How do you grip a surface where oily side chains lie among charged ones? The site on this DUF2239 family protein from Alphaproteobacteria is mostly helical, with leucine, valine and tyrosine interspersed with arginine and aspartate. A binder has to cover the nonpolar parts without cutting those charges off from water or a polar partner.

The target sequence: MRRLVDEARRADSGQTDRKAAHERTYRLLSGLAGNFPGYEEAIHALFAGADKAFAGRMAVWPPDVRDYALALAQPNLKTEGS

The starting design, a 69-residue minibinder with two helices: MSEEELERLVRRIYRRARRFAKRASKRLRKEYGMSPKEVEKIEKIVMDIAEDEVESVRAKAEAEAAAKQ

This is the structural model for those sequences.
Amino acid sequence: MRRLVDEARRADSGQTDRKAAHERTYRLLSGLAGNFPGYEEAIHALFAGADKAFAGRMAVWPPDVRDYALALAQPNLKTEGS
Amino acid sequence: MSEEELERLVRRIYRRARRFAKRASKRLRKEYGMSPKEVEKIEKIVMDIAEDEVESVRAKAEAEAAAKQ
């Protein structure tokens, strides 16, 4: 079996929510930000879970786009930690 | 999650998406030179994402309710 499916790692529902958040954020940014400065680095930071780097790469982007992308990247709209 | 909390969250998701789509279409066209076609595409993407978020939140609320029962 070549997939890296791992039931123990998926026991954390927060990890599943984070994956969904990353995917929707990527869908937004790939549709509108592909030619913005630092796009590739922002995408890498997004999927790496590096929140500060992600926000920093988008600092010079249109504020509306940056703010919405940050919101979409949150895994849970209701709670962030508690 | 209560039914009232779920409805508030769904409403917030749609409001956030709709607000962005409206503001971004104005700013992206005027300040960043996007064509009307590009803006229309972005608006559709944003609303599609919002629908997926709503489906996800509803599915989680149903699973939580089922787990409690």
């Amino acid at each position: 079996m070549r997939r890296l499916v791992d039931e123990a790692r998926r026991a954390d529902s927060g990890q599943t929510d984070r994956k969904a958040a990353h995917e929707r954020t990527y869908r937004l940014l790939s549709g509108l930000a592909g030619n913005f400065p630092g796009y590739e680095e922002a995408i890498h930071a997004l999927f790496a879970g590096a929140d500060k780097a992600f926000a920093g790469r988008m600092a010079v982007w249109p504020p509306d786009v940056r703010d919405y992308a940050l919101a979409l990247a949150q895994p849970n709209l209701k709670t962030e930690g508690s | 999650m209560s039914e009232e909390e779920l409805e508030r969250l769904v409403r917030r998701i749609y409001r956030r998406a709709r607000r962005f789509a409206k503001r971004a279409s104005k700013r992206l066209r005027k300040e960043y030179g996007m064509s009307p076609k590009e803006v229309e595409k972005i608006e559709k993407i944003v609303m599609d994402i919002a629908e997926d978020e709503v489906e996800s939140v509803r599915a989680k609320a149903e699973a939580e309710a089922a787990a409690k029962q």

All structures and outcomes here come from computation, not experiment. Each variant is built on the baseline, the best design so far, and compared with it.

What does I45L/S56Y do on the binder's second helix? Predicted binding is improved, and this becomes the baseline. Ser56 has no steady partner, whereas the larger Tyr56 reaches target Thr16, Asp17, Ala20 and Leu77 and hydrogen-bonds to Asp17. Leu45 settles against target Gly31, while binder Glu53 loses its salt bridge to target Arg24. The tyrosine looks like the main gain, though the edits are not tested separately.

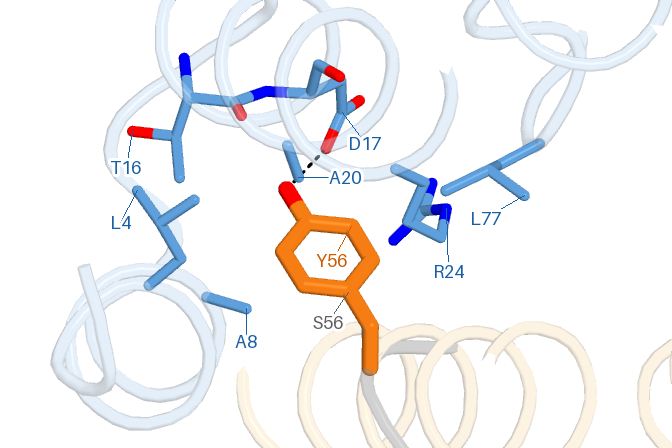
S56Y, with the old side chain in gray overlaid on the new in orange, and target residues including Thr16, Asp17, Ala20 and Leu77 in blue. Dashes in these pictures mark polar contacts in a single prediction; the description keeps to bonds found in a majority of the models.

How does I49D/K60N fare? Predicted binding is unchanged, so the baseline stays. Ile49 lies against target Arg24, Arg27, Leu28 and Leu72, of which Asp49 keeps Arg24 and Leu28. Asn60 gives up the lysine's salt bridge to target Asp17. A negative charge near the target's arginines may offset these losses.

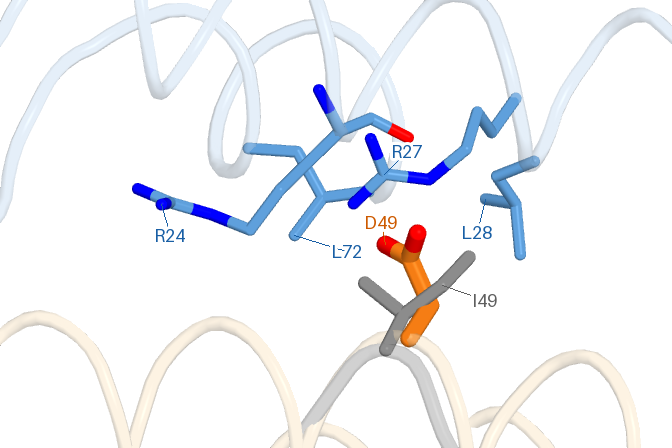
I49D beside target Arg24, Arg27, Leu28 and Leu72.

What about a pair of glutamines, R27Q/I49Q? The variant ranks lower. Binder Arg27 trades its salt bridge with target Asp64 for a glutamine contact with Pro62. Gln49 hydrogen-bonds to the backbone of target Arg24 but leaves the isoleucine's other partners behind. Either loss could be responsible.

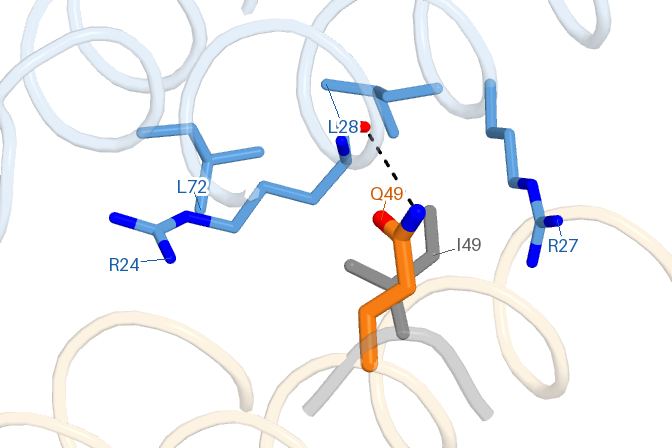
I49Q with target Arg24, Arg27, Leu28 and Leu72.

Where does A17D/E55W land? It underperforms in silico. Ala17 only grazes target Tyr68, while Asp17 presses against it and forms a hydrogen bond. Binder position 55 has no lasting contact either way. The contacts don't explain the drop, though partly burying a carboxylate may cost more than the bond repays.

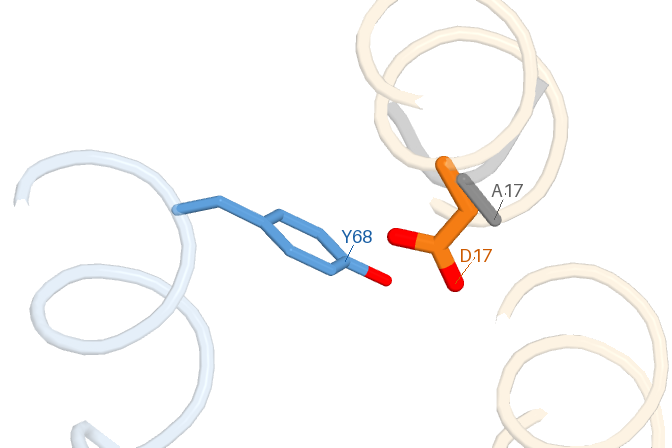
A17D next to target Tyr68.

What happens with I42V/I49K? Predicted binding is sharply reduced, and the binder can no longer be placed reliably. In the baseline, Ile42 touches target Leu32 and Ile49 sits by target Arg24 and Arg27. Lysine would plausibly be repelled by those arginines, and shortening residue 42 may add to the damage.

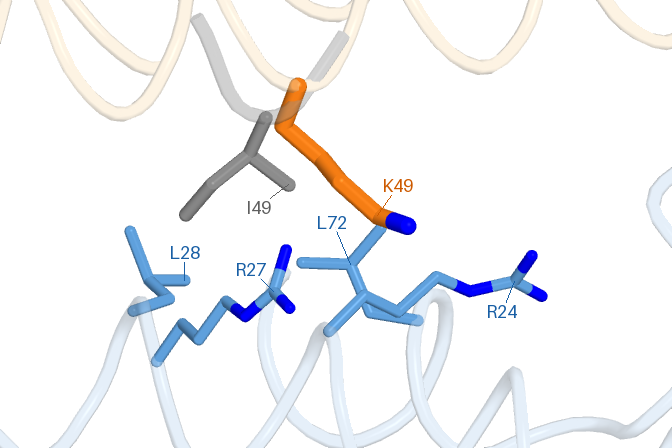
I49K and target Arg24, Arg27, Leu28 and Leu72.

And F20D/Y56K? This variant ranks far lower, with no dependable model of the complex. The baseline's Phe20 rests on target Leu32, Asp64, Val65 and Tyr68, and its Tyr56 covers the patch around target Asp17. Swapping both rings for charges probably strips away much of the packing, and Asp20 would also face the target's acidic Asp64.

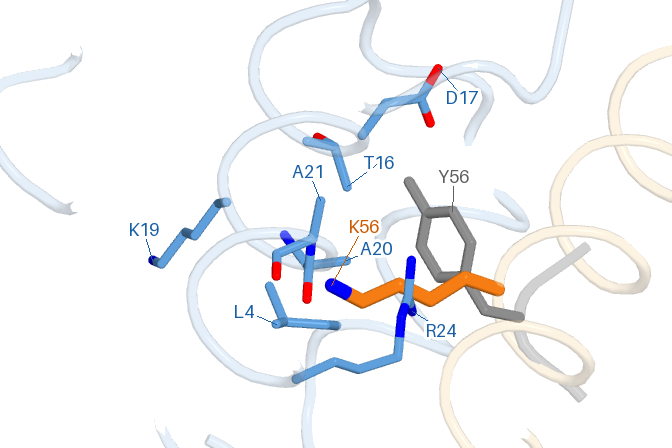
Y56K laid onto the earlier pose, near target Thr16, Asp17, Ala20 and Arg24.

Does R16M/V57W make a difference? Predicted binding holds level, and neither edit is kept. Met16 touches target Tyr68 and Ala71 just as the arginine does, suggesting that this contact needs no charge. At binder position 57, valine's contact with target Leu77 gives way to tryptophan's with Asn76.

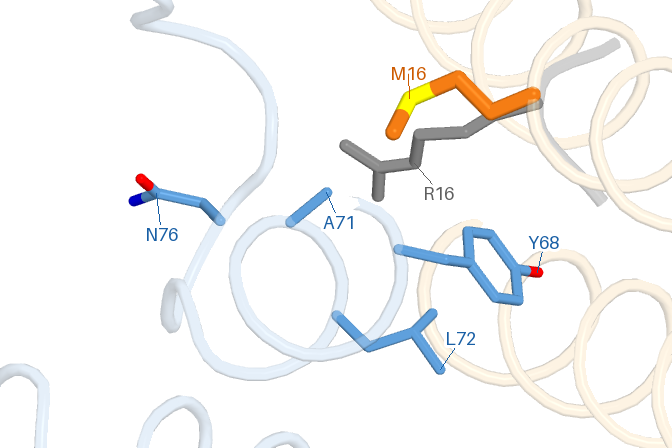
R16M among target Tyr68, Ala71, Leu72 and Asn76.

What comes of F20H/K60T? The modelled interaction gets weaker. His20 keeps target Tyr68 and meets Asp67, but lets go of Leu32, Asp64 and Val65. Thr60 loses the salt bridge to target Asp17. Since an earlier variant loses that bridge at no net cost, the smaller, more polar ring is the likelier cause.

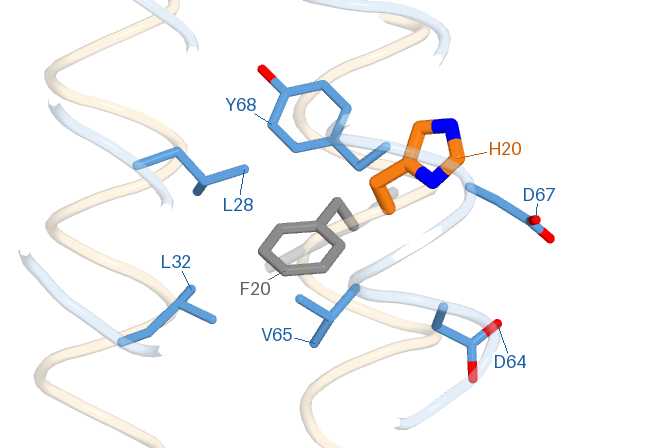
F20H with target Leu32, Asp64, Val65, Asp67 and Tyr68.

How does F20I/D48S compare? It ranks below the baseline. Ser48 hydrogen-bonds to target Arg27, which the aspartate only brushes, but Ile20 retains just target Tyr68 from the phenylalanine's partners. Being hydrophobic is apparently not enough here without the ring's reach.

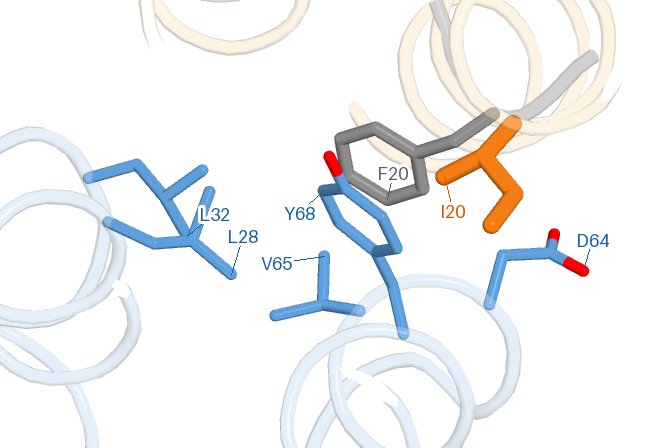
F20I beside target Leu28, Leu32, Asp64, Val65 and Tyr68.

What is the effect of F20L/V46I? The modelled interface deteriorates. Leu20 holds target Asp64 and Tyr68 but misses Leu32 and Val65, and Ile46 merely skims Tyr68, where Val46 makes firm contact. Both edits preserve nonpolar character, which points to shape as the problem.

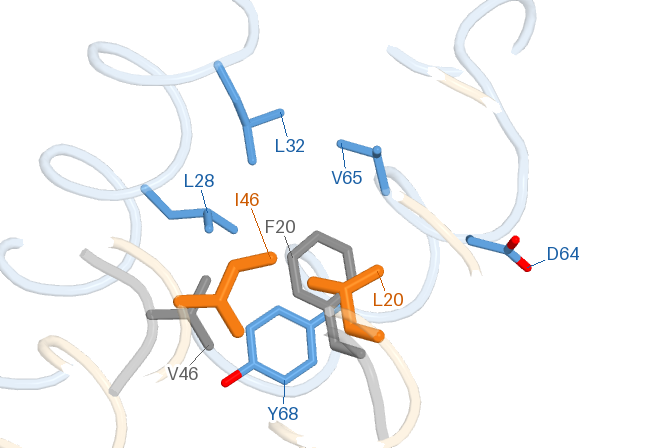
F20L and V46I with target Leu28, Leu32, Asp64, Val65 and Tyr68.

What if the edits are I49D/K60M? The ranking is about the same, and the baseline stands. Asp49 now touches only target Arg24, while Met60 exchanges the salt bridge with target Asp17 for nonpolar contact with Ala8 and Leu77. Again, aspartate appears tolerable beside the arginines.

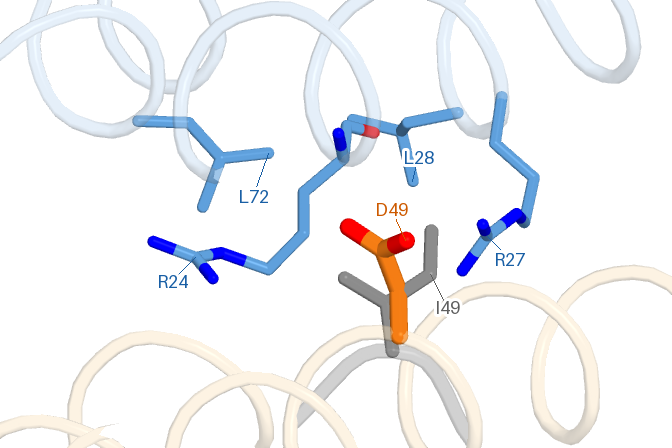
I49D near target Arg24, Arg27, Leu28 and Leu72.

How does L28Y/I49V turn out? It outperforms the baseline in silico, and both edits carry forward. Binder Leu28 has no consistent contact, but Tyr28 lies against target Leu32 and hydrogen-bonds to its backbone. Nearby, binder Tyr32 moves from target Pro62 to Phe36. Val49 keeps the isoleucine's partners, so the new tyrosine is the more plausible, though unproven, source of the gain.

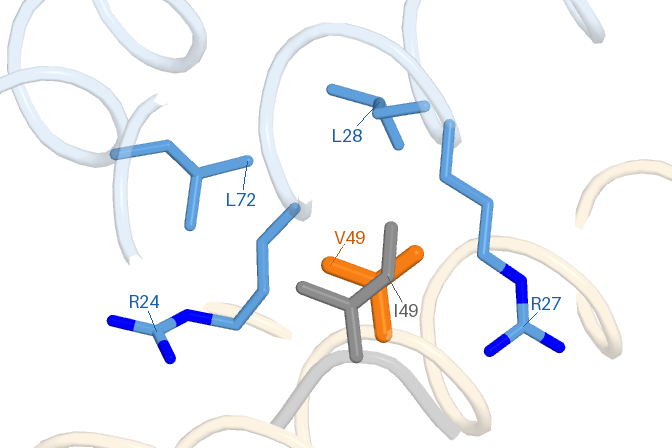
I49V among target Arg24, Arg27, Leu28 and Leu72.

What does L45F/E53V bring? Predicted binding is essentially unchanged, so the edits are dropped. Phe45 covers the same target residues as the leucine: Arg27, Leu28, Gly31 and Leu32. Val53 stays against target Arg24 but cannot make the glutamate's hydrogen bond to Asn76. Gains and losses elsewhere may cancel out.

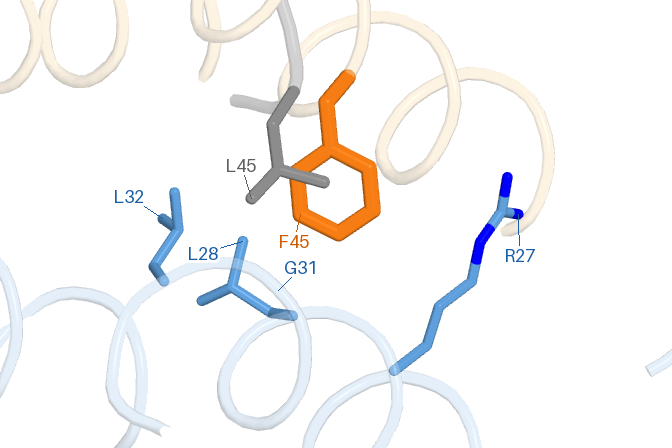
L45F beside target Arg27, Leu28, Gly31 and Leu32.

Where does F20Y/Y32V rank? It ranks lower. Tyr20 keeps the phenylalanine's partners, but Val32 loses target Phe36, and binder Tyr28 comes away from target Leu32. Those losses could account for the result, so the added hydroxyl at position 20 cannot be judged alone.

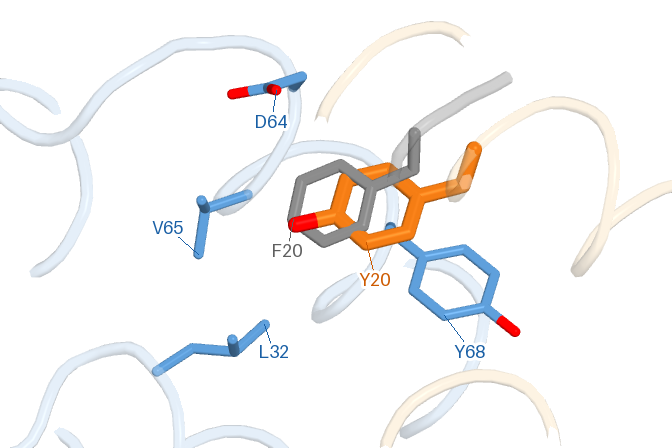
F20Y with target Leu32, Asp64, Val65 and Tyr68.

What follows from E53N/V57E? The modelled interaction gets stronger, making this the new baseline. Asn53 keeps the glutamate's hydrogen bond to target Asn76 and adds one to Arg24. Val57 has no steady contact by this stage, whereas Glu57 also hydrogen-bonds to target Asn76. Together they seem to suit this polar patch, where the target's amide can both donate and accept hydrogen bonds.

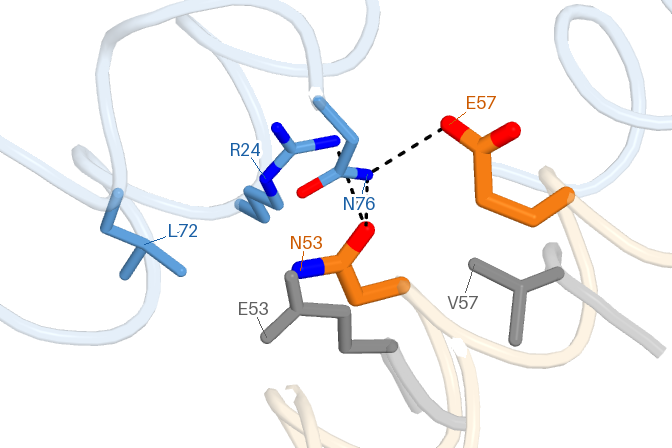
E53N and V57E near target Arg24, Leu72 and Asn76.

How about R12Y/V49E? Predicted binding is reduced. Arg12 hydrogen-bonds to the backbone of target Leu77 and touches Glu80, and Tyr12 does neither. Glu49 keeps target Arg24 but exchanges Arg27 and Leu28 for Leu72. Given the tolerance for aspartate at 49, negative charge alone is an unlikely explanation, and losing Arg12 may matter more.

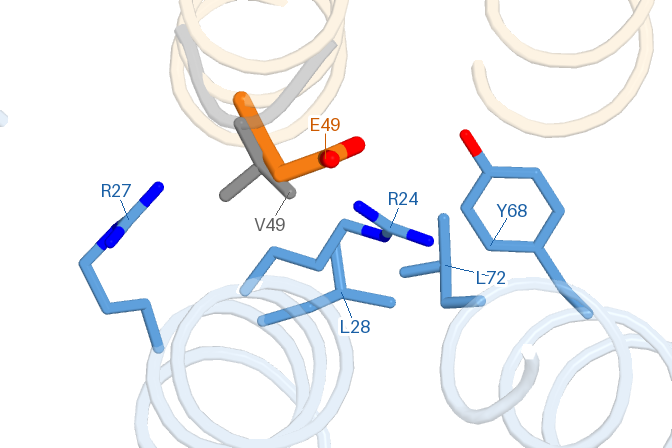
V49E with target Arg24, Arg27, Leu28, Tyr68 and Leu72.

What does F20A/Y32F do? The modelled interface deteriorates badly. Phe32 preserves the tyrosine's contact with target Phe36, but Ala20 reaches only target Tyr68, probably leaving a gap over Leu32 and Val65. Farther away, binder Arg12 loses its backbone hydrogen bond to target Leu77.

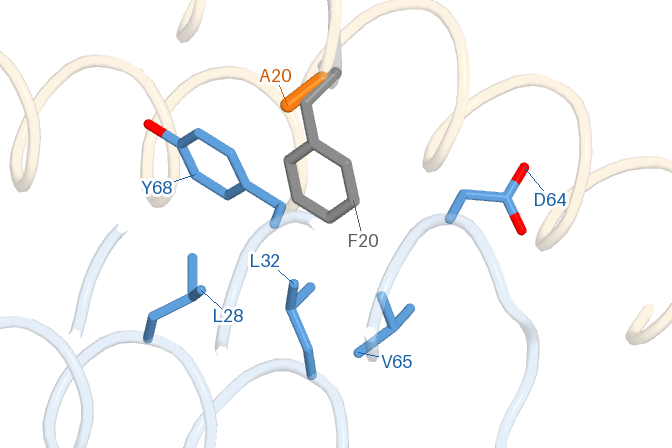
F20A beside target Leu28, Leu32, Asp64, Val65 and Tyr68.

The best design overall carries L28Y/I45L/I49V/E53N/S56Y/V57E. It ranks far above the start, and its interface is predicted with confidence.

Its sequence: MSEEELERLVRRIYRRARRFAKRASKRYRKEYGMSPKEVEKIEKLVMDVAEDNVEYERAKAEAEAAAKQ

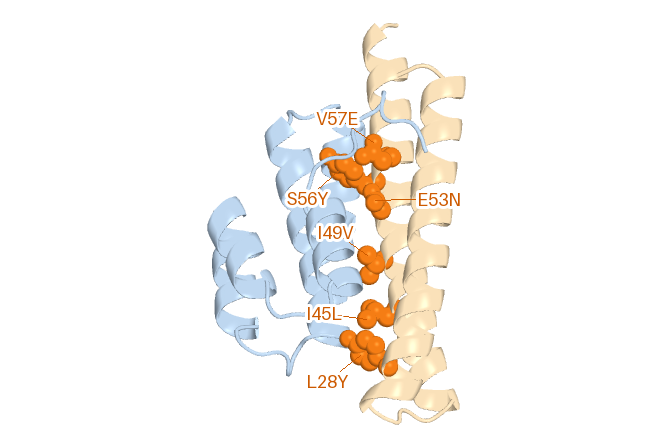
The final complex, with the target in pale blue, the binder in pale orange and side chains that differ from the start as orange spheres.

The predictions favor a binder with aromatic anchors on both helices. Phe20 covers the target's Leu32, Val65 and Tyr68, and every variant replacing it ranks lower, though always alongside another edit. Binder Tyr28 and Tyr56 combine packing with hydrogen bonds, at target Leu32 and Asp17 respectively. An aromatic ring at binder position 32 meets target Phe36. Leucine or phenylalanine fits at binder position 45, and valine or isoleucine at 49, where aspartate also appears tolerated.

Around these anchors, the models favor matched polar partners: binder Asn53 and Glu57 at target Asn76, binder Arg27 at target Asp64, and binder Arg12 at the backbone of target Leu77. Lys60 appears replaceable. The changes to avoid, as far as paired edits can show, are smaller or charged side chains at binder position 20, lysine at 49 or 56, aspartate at 17, and the loss of the ring at 32 or the arginines at 12 and 27.